# Minibinder design against a bacterial bAvd-like domain-containing protein

Target sequence: MKYPKIERYSLGQMTQAKILELVECVLTASSTPERSRVEILFRASALLDLVKLQIRLGYEVQALNEKYYLTLQTKLQEIGKMLGGWIKTTTKGAR

Starting binder sequence: SIFKAIMEPLILAALEFLEAIEEFLEEELEEGEDEEEVEEELEETKKKRKKLKKKFKKFKKKNNQ

Computed backbone of the complex, before any changes:
């Protein structure tokens, strides 16, 4: 069954916006003093989780093929591990 | 640096996603549906990918110093 074209395009645009927002968020974190960084890193974590969901939905509605879905999710999972570590060290440093 | 370790794969993932969208839109153009709207979307996506490639080059240059 074919999904509506409008829904596939809208999801792509939303995902593009959130990925780019995540890039900017991580860049901002790098220029924020460690004592003030944790809030920005939590926002980056939330954006990452949203992007993971949007990528999965894009695959389910056939806007992304399996190759792109798997490679993207692998990269995003790896980034999540590193972001989690950054939050942990930043939180300890802020004490 | 953990910032560098996160940013590089993140930018590469963003570039890969934009590439995937371009491929999807190019396939939609071959099918002939809503050609004007699809072409506009494709051009916008190409502009975003070009801009992001510039940011990546700037990032690599700055962090290699």
């Amino acid at each position: 069954m074919k999904y509506p074209k409008i829904e596939r395009y809208s999801l792509g645009q939303m995902t593009q916006a959130k990925i780019l927002e995540l890039v900017e968020c991580v860049l901002t974190a790098s220029s924020t003093p460690e004592r003030s960084r944790v809030e920005i890193l939590f926002r980056a974590s939330a954006l990452l989780d949203l992007v993971k969901l949007q990528i999965r939905l894009g695959y389910e509605v056939q806007a992304l093929n399996e190759k792109y879905y798997l490679t993207l999710q692998t990269k995003l999972q790896e980034i999540g591990k590193m972001l989690g570590g950054w939050i942990k060290t930043t939180t300890k440093g802020a004490r | 640096s953990i910032f560098k370790a996160i940013m590089e794969p993140l930018i590469l993932a963003a570039l890969e996603f934009l590439e995937a969208i371009e491929e999807f839109l190019e396939e939609e153009l071959e099918e002939g549906e809503d050609e004007e709207e699809v072409e506009e979307e494709l051009e916008e996506t190409k502009k975003k990918r070009k801009k992001l490639k510039k940011k990546f080059k700037k990032f690599k240059k700055k962090n290699n110093q």

All structures and binding effects described here were computed rather than observed.

## I6→L/V38→I

The predicted effect of I6→L/V38→I on binding was neutral. In the binder's first helix, L6 kept target V26, M82 and W86 and traded L83 for I79, while I38 in the second helix sat more firmly against target Y9. Both edits preserved hydrophobic character. The starting design remained the running best.

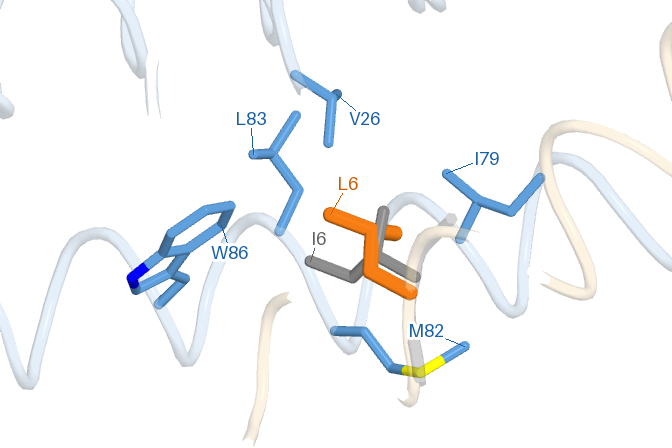
I6→L beside target V26, I79, M82, L83 and W86, with the old side chain gray, the new one orange and target residues blue. Throughout, dashed lines are the polar contacts of just the one model drawn; the description keeps to bonds found in a majority of the models.

## F3→L/L10→E/A13→I

The modelled interaction between the target and the F3→L/L10→E/A13→I mutant suffered. Along the first helix, L3 lost target V26 and L27, while I13 gained L72, L76 and I79. Binder E10 placed a carboxylate among hydrophobic target L22, V23, V26 and I79, a plausible cause of the decline, though not tested alone. The edits were dropped.

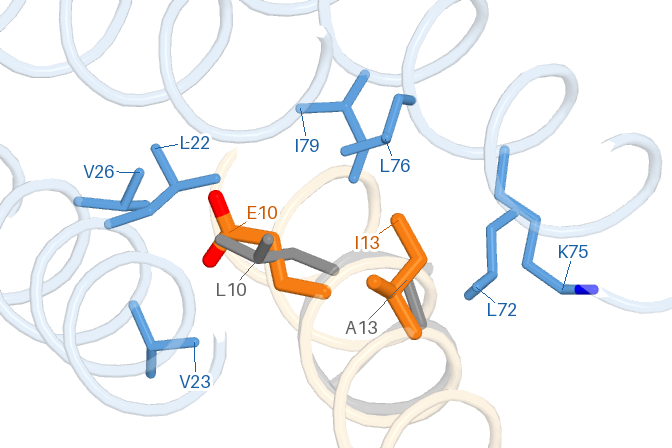
L10→E and A13→I with target L22, V23, V26, L72, K75, L76 and I79.

## D34→E/K48→L

The D34→E/K48→L mutant was predicted to perform on par with the running best, and was not kept. The binder's loop lost the salt bridge from position 34 to target K5, but neighboring E35 supplied another. In the second helix, L48 exchanged hydrogen bonds to target Q13 and Q16 for packing against Q16 and L20. Gains and losses may have balanced.

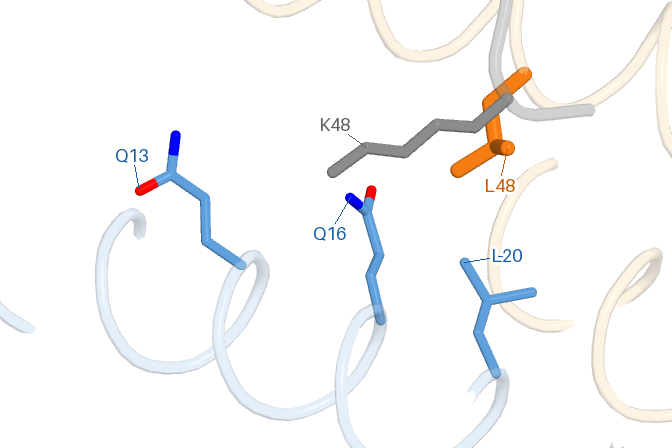
K48→L near target Q13, Q16 and L20.

## F3→W

F3→W seemed binding-neutral in the model. The larger ring kept target L27 and S30 and reached W86 instead of V26, apparently swapping one hydrophobic contact for a comparable one. The running best retained F3.

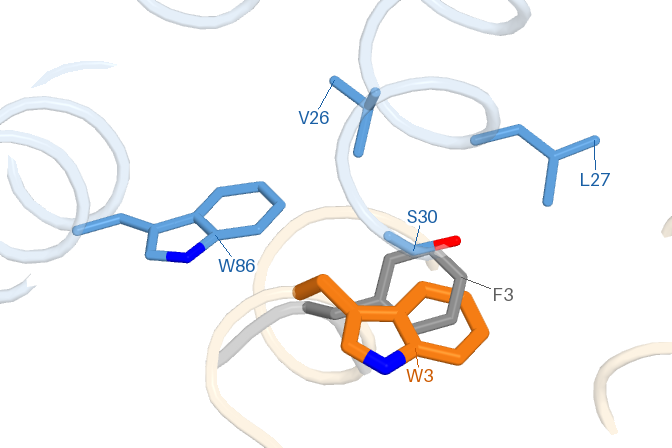
F3→W beside target V26, L27, S30 and W86.

## L10→F/A20→V/E41→D

With L10→F/A20→V/E41→D in the binder, predicted affinity fell sharply. F10 added target V26 and M82, V20 added T71 and L72, and D41 in the second helix lost the hydrogen bond to target Q13. The binder shifted, and its F3 left target V26, L27 and S30. Extra bulk at positions 10 and 20 may have displaced the first helix, so the new contacts need not have meant a better fit. None of the edits was kept.

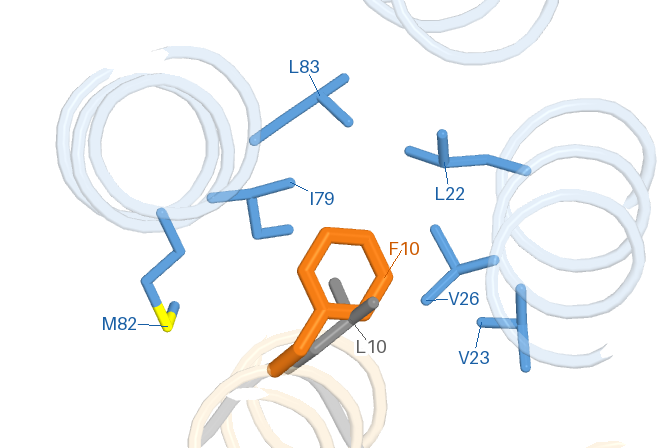
L10→F, with the old binder laid onto the new pose, among target L22, V23, V26, I79, M82 and L83.

## F3→M

For the F3→M mutant, the computed strength of binding persisted. Methionine gave up target V26 and L27, kept S30 and gained W86, suggesting that this end of the helix did not require an aromatic ring. The edit was set aside.

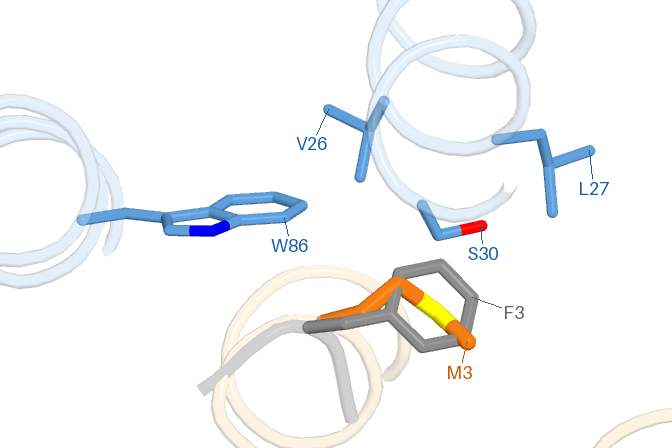
F3→M with target V26, L27, S30 and W86.

## E23→D

E23→D had a neutral effect on predicted binding. The shorter acid, late in the first helix, still lay against target Y68 and hydrogen-bonded to it. Binder E33 lost its salt bridge to target K5 at no evident cost. The starting design stayed the running best.

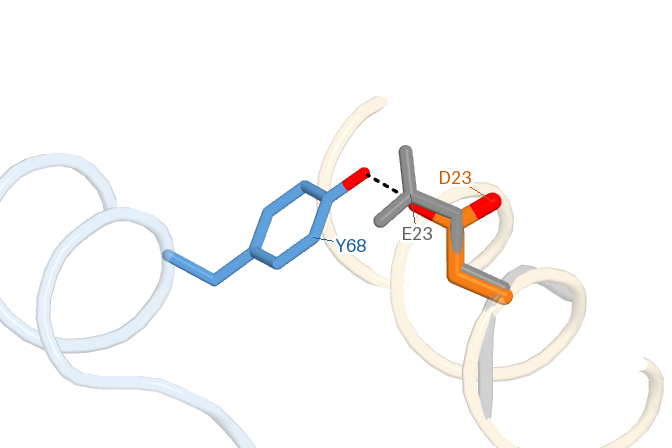
E23→D next to target Y68.

## P9→L/A13→L

The modelled interaction with the target benefited from P9→L/A13→L. Binder A13 had reached only target K75, whereas L13 also met I19, L72, L76 and I79. A turn away, L9 extended from target I79 to E78 and M82, and binder A5 also gained M82.

Leucine probably filled hydrophobic space that alanine had left empty, and removing proline may have regularized the helix, but the contributions were not separated. This mutant became the running best.

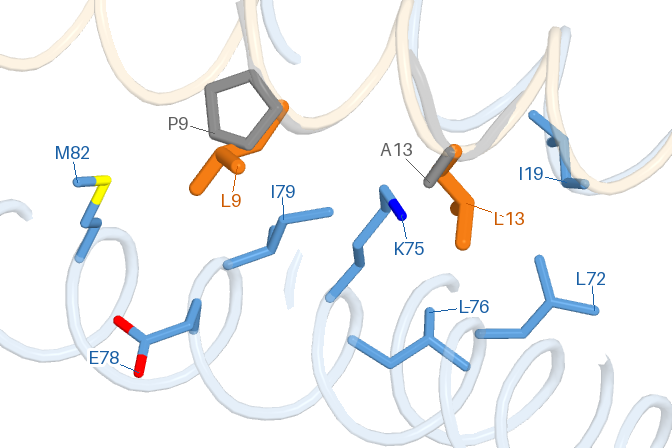
P9→L and A13→L among target I19, L72, K75, L76, E78, I79 and M82.

## F17→L/E28→Q/D34→Y

The F17→L/E28→Q/D34→Y mutant performed on par with the running best in the prediction. Midway along the first helix, L17 kept target T15, Q16 and L72 but lost I19 and I55. Q28 and Y34 gave up salt bridges to target R8 and K5 respectively, perhaps offset by a new bridge from binder E31 to K5. The edits were not carried forward.

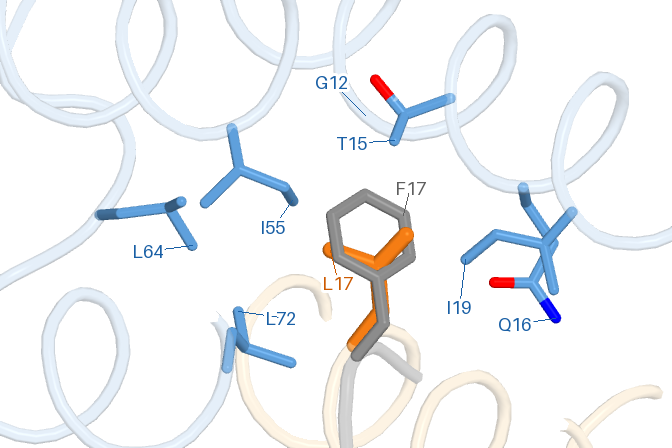
F17→L with target G12, T15, Q16, I19, I55, L64 and L72.

## E23→D/E33→Y

E23→D/E33→Y appeared to leave predicted binding unchanged, and was not adopted. D23 again preserved the hydrogen bond to target Y68. In the loop, Y33 rested against target K5 without the former salt bridge, another sign that this charge pair was dispensable.

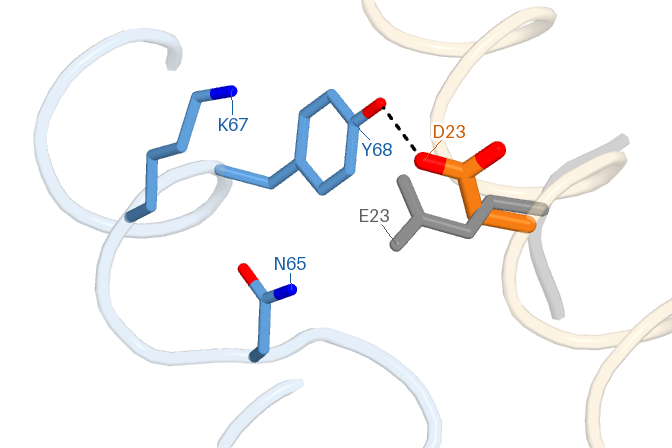
E23→D near target N65, K67 and Y68.

## E28→A

When E28→A was put into the binder, predicted affinity held. Alanine, near the end of the first helix, lost the salt bridge to target R8 and touched K5 instead. The bridge apparently contributed little, as is common when water competes for the charges. The running best kept E28.

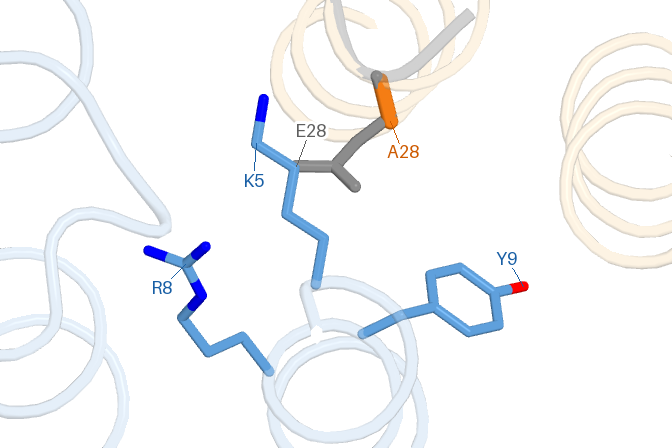
E28→A beside target K5, R8 and Y9.

## E41→M

For the E41→M mutant, the computed strength of binding grew. In the running best, E41 had only grazed target Q13, whereas methionine settled against target I6 and Y9. Binder I21 and E44 also engaged Y9, and binder E23 gained a hydrogen bond to target N65, although K48 lost its bond to target Q16.

A flexible nonpolar side chain seems to have given the second helix a hold on a hydrophobic patch that glutamate could not use. M41 joined L9 and L13 in the running best.

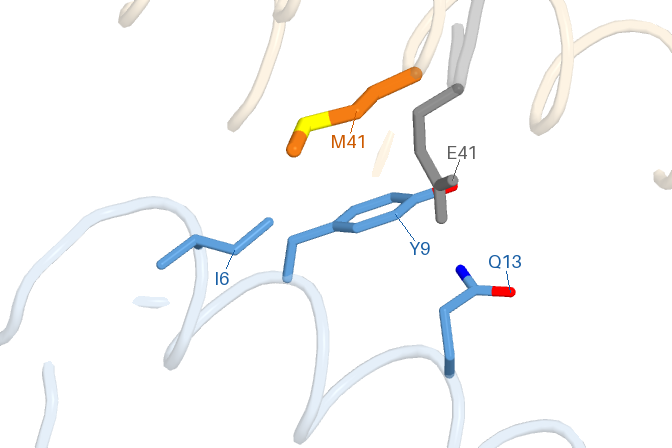
E41→M with target I6, Y9 and Q13.

## E16→S/I21→L/T45→W

The predicted effect of E16→S/I21→L/T45→W was strongly detrimental. Binder E16 had lain across target Y68 and L72, hydrogen-bonded to T71 and paired with K75, a patch that serine scarcely reached. L21 lost target Y9, and W45 brought a bulky ring from the second helix against target Q13 and Q16. Losing the glutamate's interactions is a reasonable explanation, but either other edit could have contributed. All were discarded.

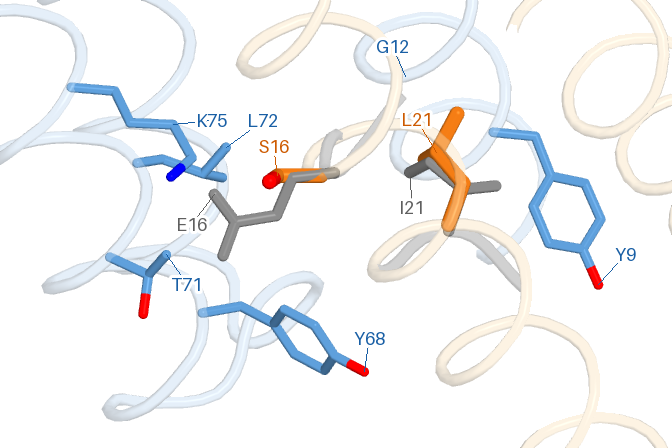
E16→S and I21→L with target Y9, G12, Y68, T71, L72 and K75.

## F24→L

The modelled interaction between the target and the F24→L mutant suffered. From the first helix, phenylalanine had covered target K5, R8 and Y9, while leucine met only A63. A broad ring likely suited the tyrosine and the long aliphatic stems of the basic residues better. F24 was retained.

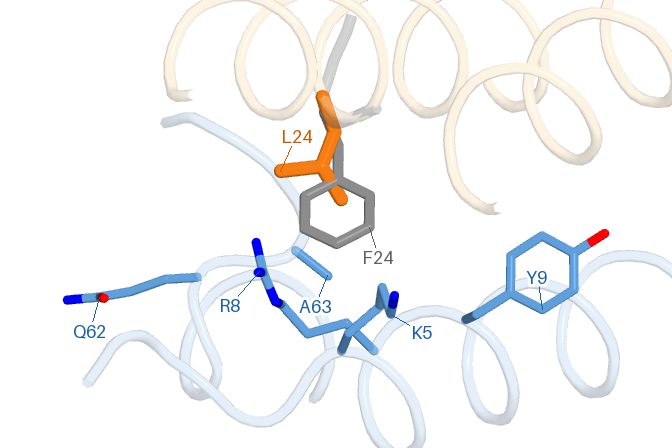
F24→L among target K5, R8, Y9, Q62 and A63.

## L18→D/E19→D/E31→S

The L18→D/E19→D/E31→S mutant was predicted to perform worse than the running best. D18 replaced packing against target Q16 with a hydrogen bond, D19 lost its hydrogen bond to target Y68, and S31 lost a salt bridge to target K2. Aspartate and serine also favor helices less than the residues they replaced, which may have loosened the first helix. The edits were dropped.

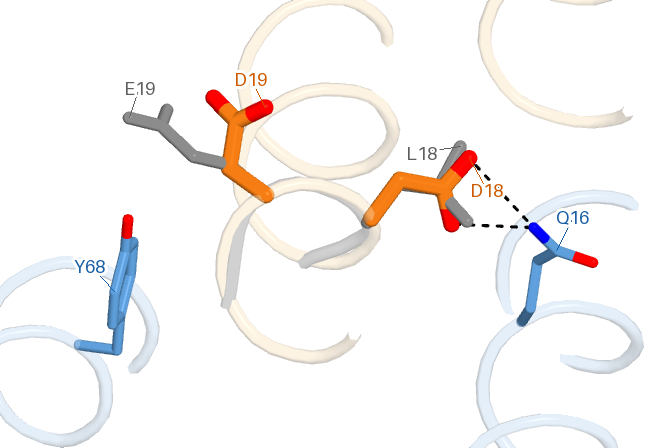
L18→D and E19→D beside target Q16 and Y68.

## I6→L/L13→Y

I6→L/L13→Y seemed to hurt modelled binding, and was not kept. L6 added target I79 and L83. Y13 retained leucine's partners, reached target V51 and hydrogen-bonded to the L72 backbone. These gains do not explain the decline. Since I6→L had appeared in a neutral mutant, the cost of burying a larger, more polar residue at position 13 is the likelier cause.

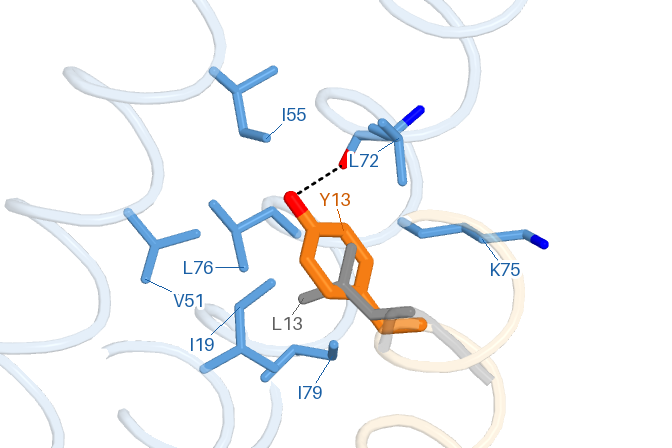
L13→Y among target I19, V51, I55, L72, K75, L76 and I79.

## F3→W/L12→E/F17→N

When F3→W/L12→E/F17→N was put into the binder, predicted affinity rose. E12 formed a salt bridge with target K75, which leucine had only brushed. N17 surrendered much of phenylalanine's hydrophobic contact but kept target I19 and hydrogen-bonded to Q16 and the G12 backbone. W3 held target S30 and W86 while losing V26 and L27. Elsewhere, the backbone of binder A14 bonded to target Q16, and binder E16 lost target Y68 and T71.

F3→W alone had been neutral earlier, so the new polar pairings may explain the gain, though neither was isolated. All three edits were carried forward.

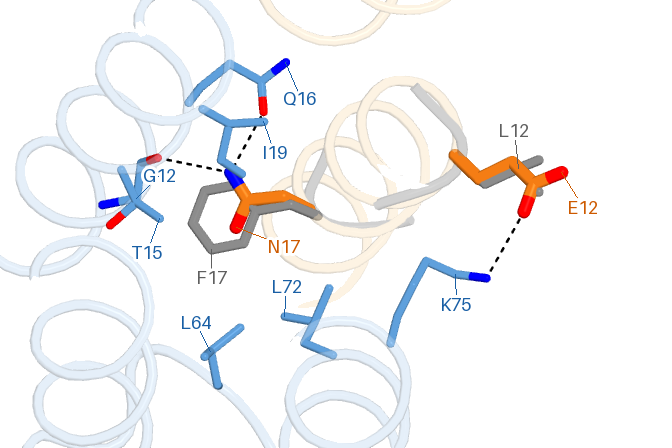
L12→E and F17→N with target G12, T15, Q16, I19, L64, L72 and K75.

## The final design and what the target favors

The best design overall carried F3→W/P9→L/L12→E/A13→L/F17→N/E41→M. It was predicted to bind far better than the start, with a confidently modelled interface.

Final binder sequence: SIWKAIMELLIELALENLEAIEEFLEEELEEGEDEEEVEEMLEETKKKRKKLKKKFKKFKKKNNQ

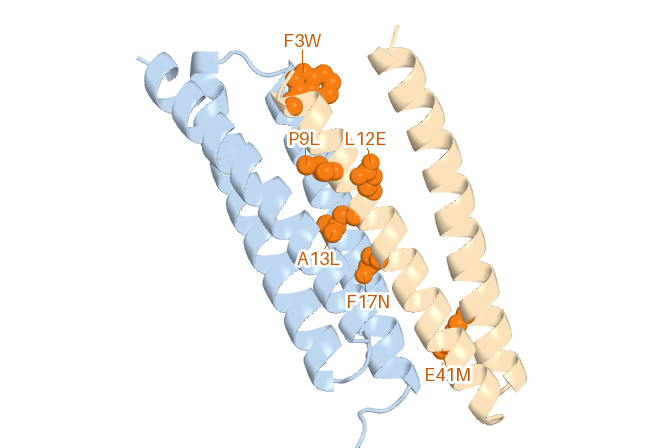
The final complex, with the target pale blue, the binder pale orange and side chains that differ from the start as orange spheres.

The predictions favored a helix presenting medium-sized hydrophobic side chains at binder positions 6, 9, 10 and 13 to the target surface around I19, V26, L76, I79 and M82. Near target Y9, they favored an aromatic ring at position 24 and methionine at 41, each supported by a single edit. Between these patches, combined edits pointed to glutamates at 12 and 16 facing target K75, and asparagine at 17 facing target G12 and Q16.

Binder position 3 accepted several large hydrophobic residues, and individual salt bridges from 28, 33 and 34 appeared expendable. The predictions argued against replacing the ring at 24 with leucine. Less certainly, because the edits came in groups, they disfavored charge or aromatic bulk at 10, tyrosine at 13, shorter side chains at 16, 18 and 19, and tryptophan at 45.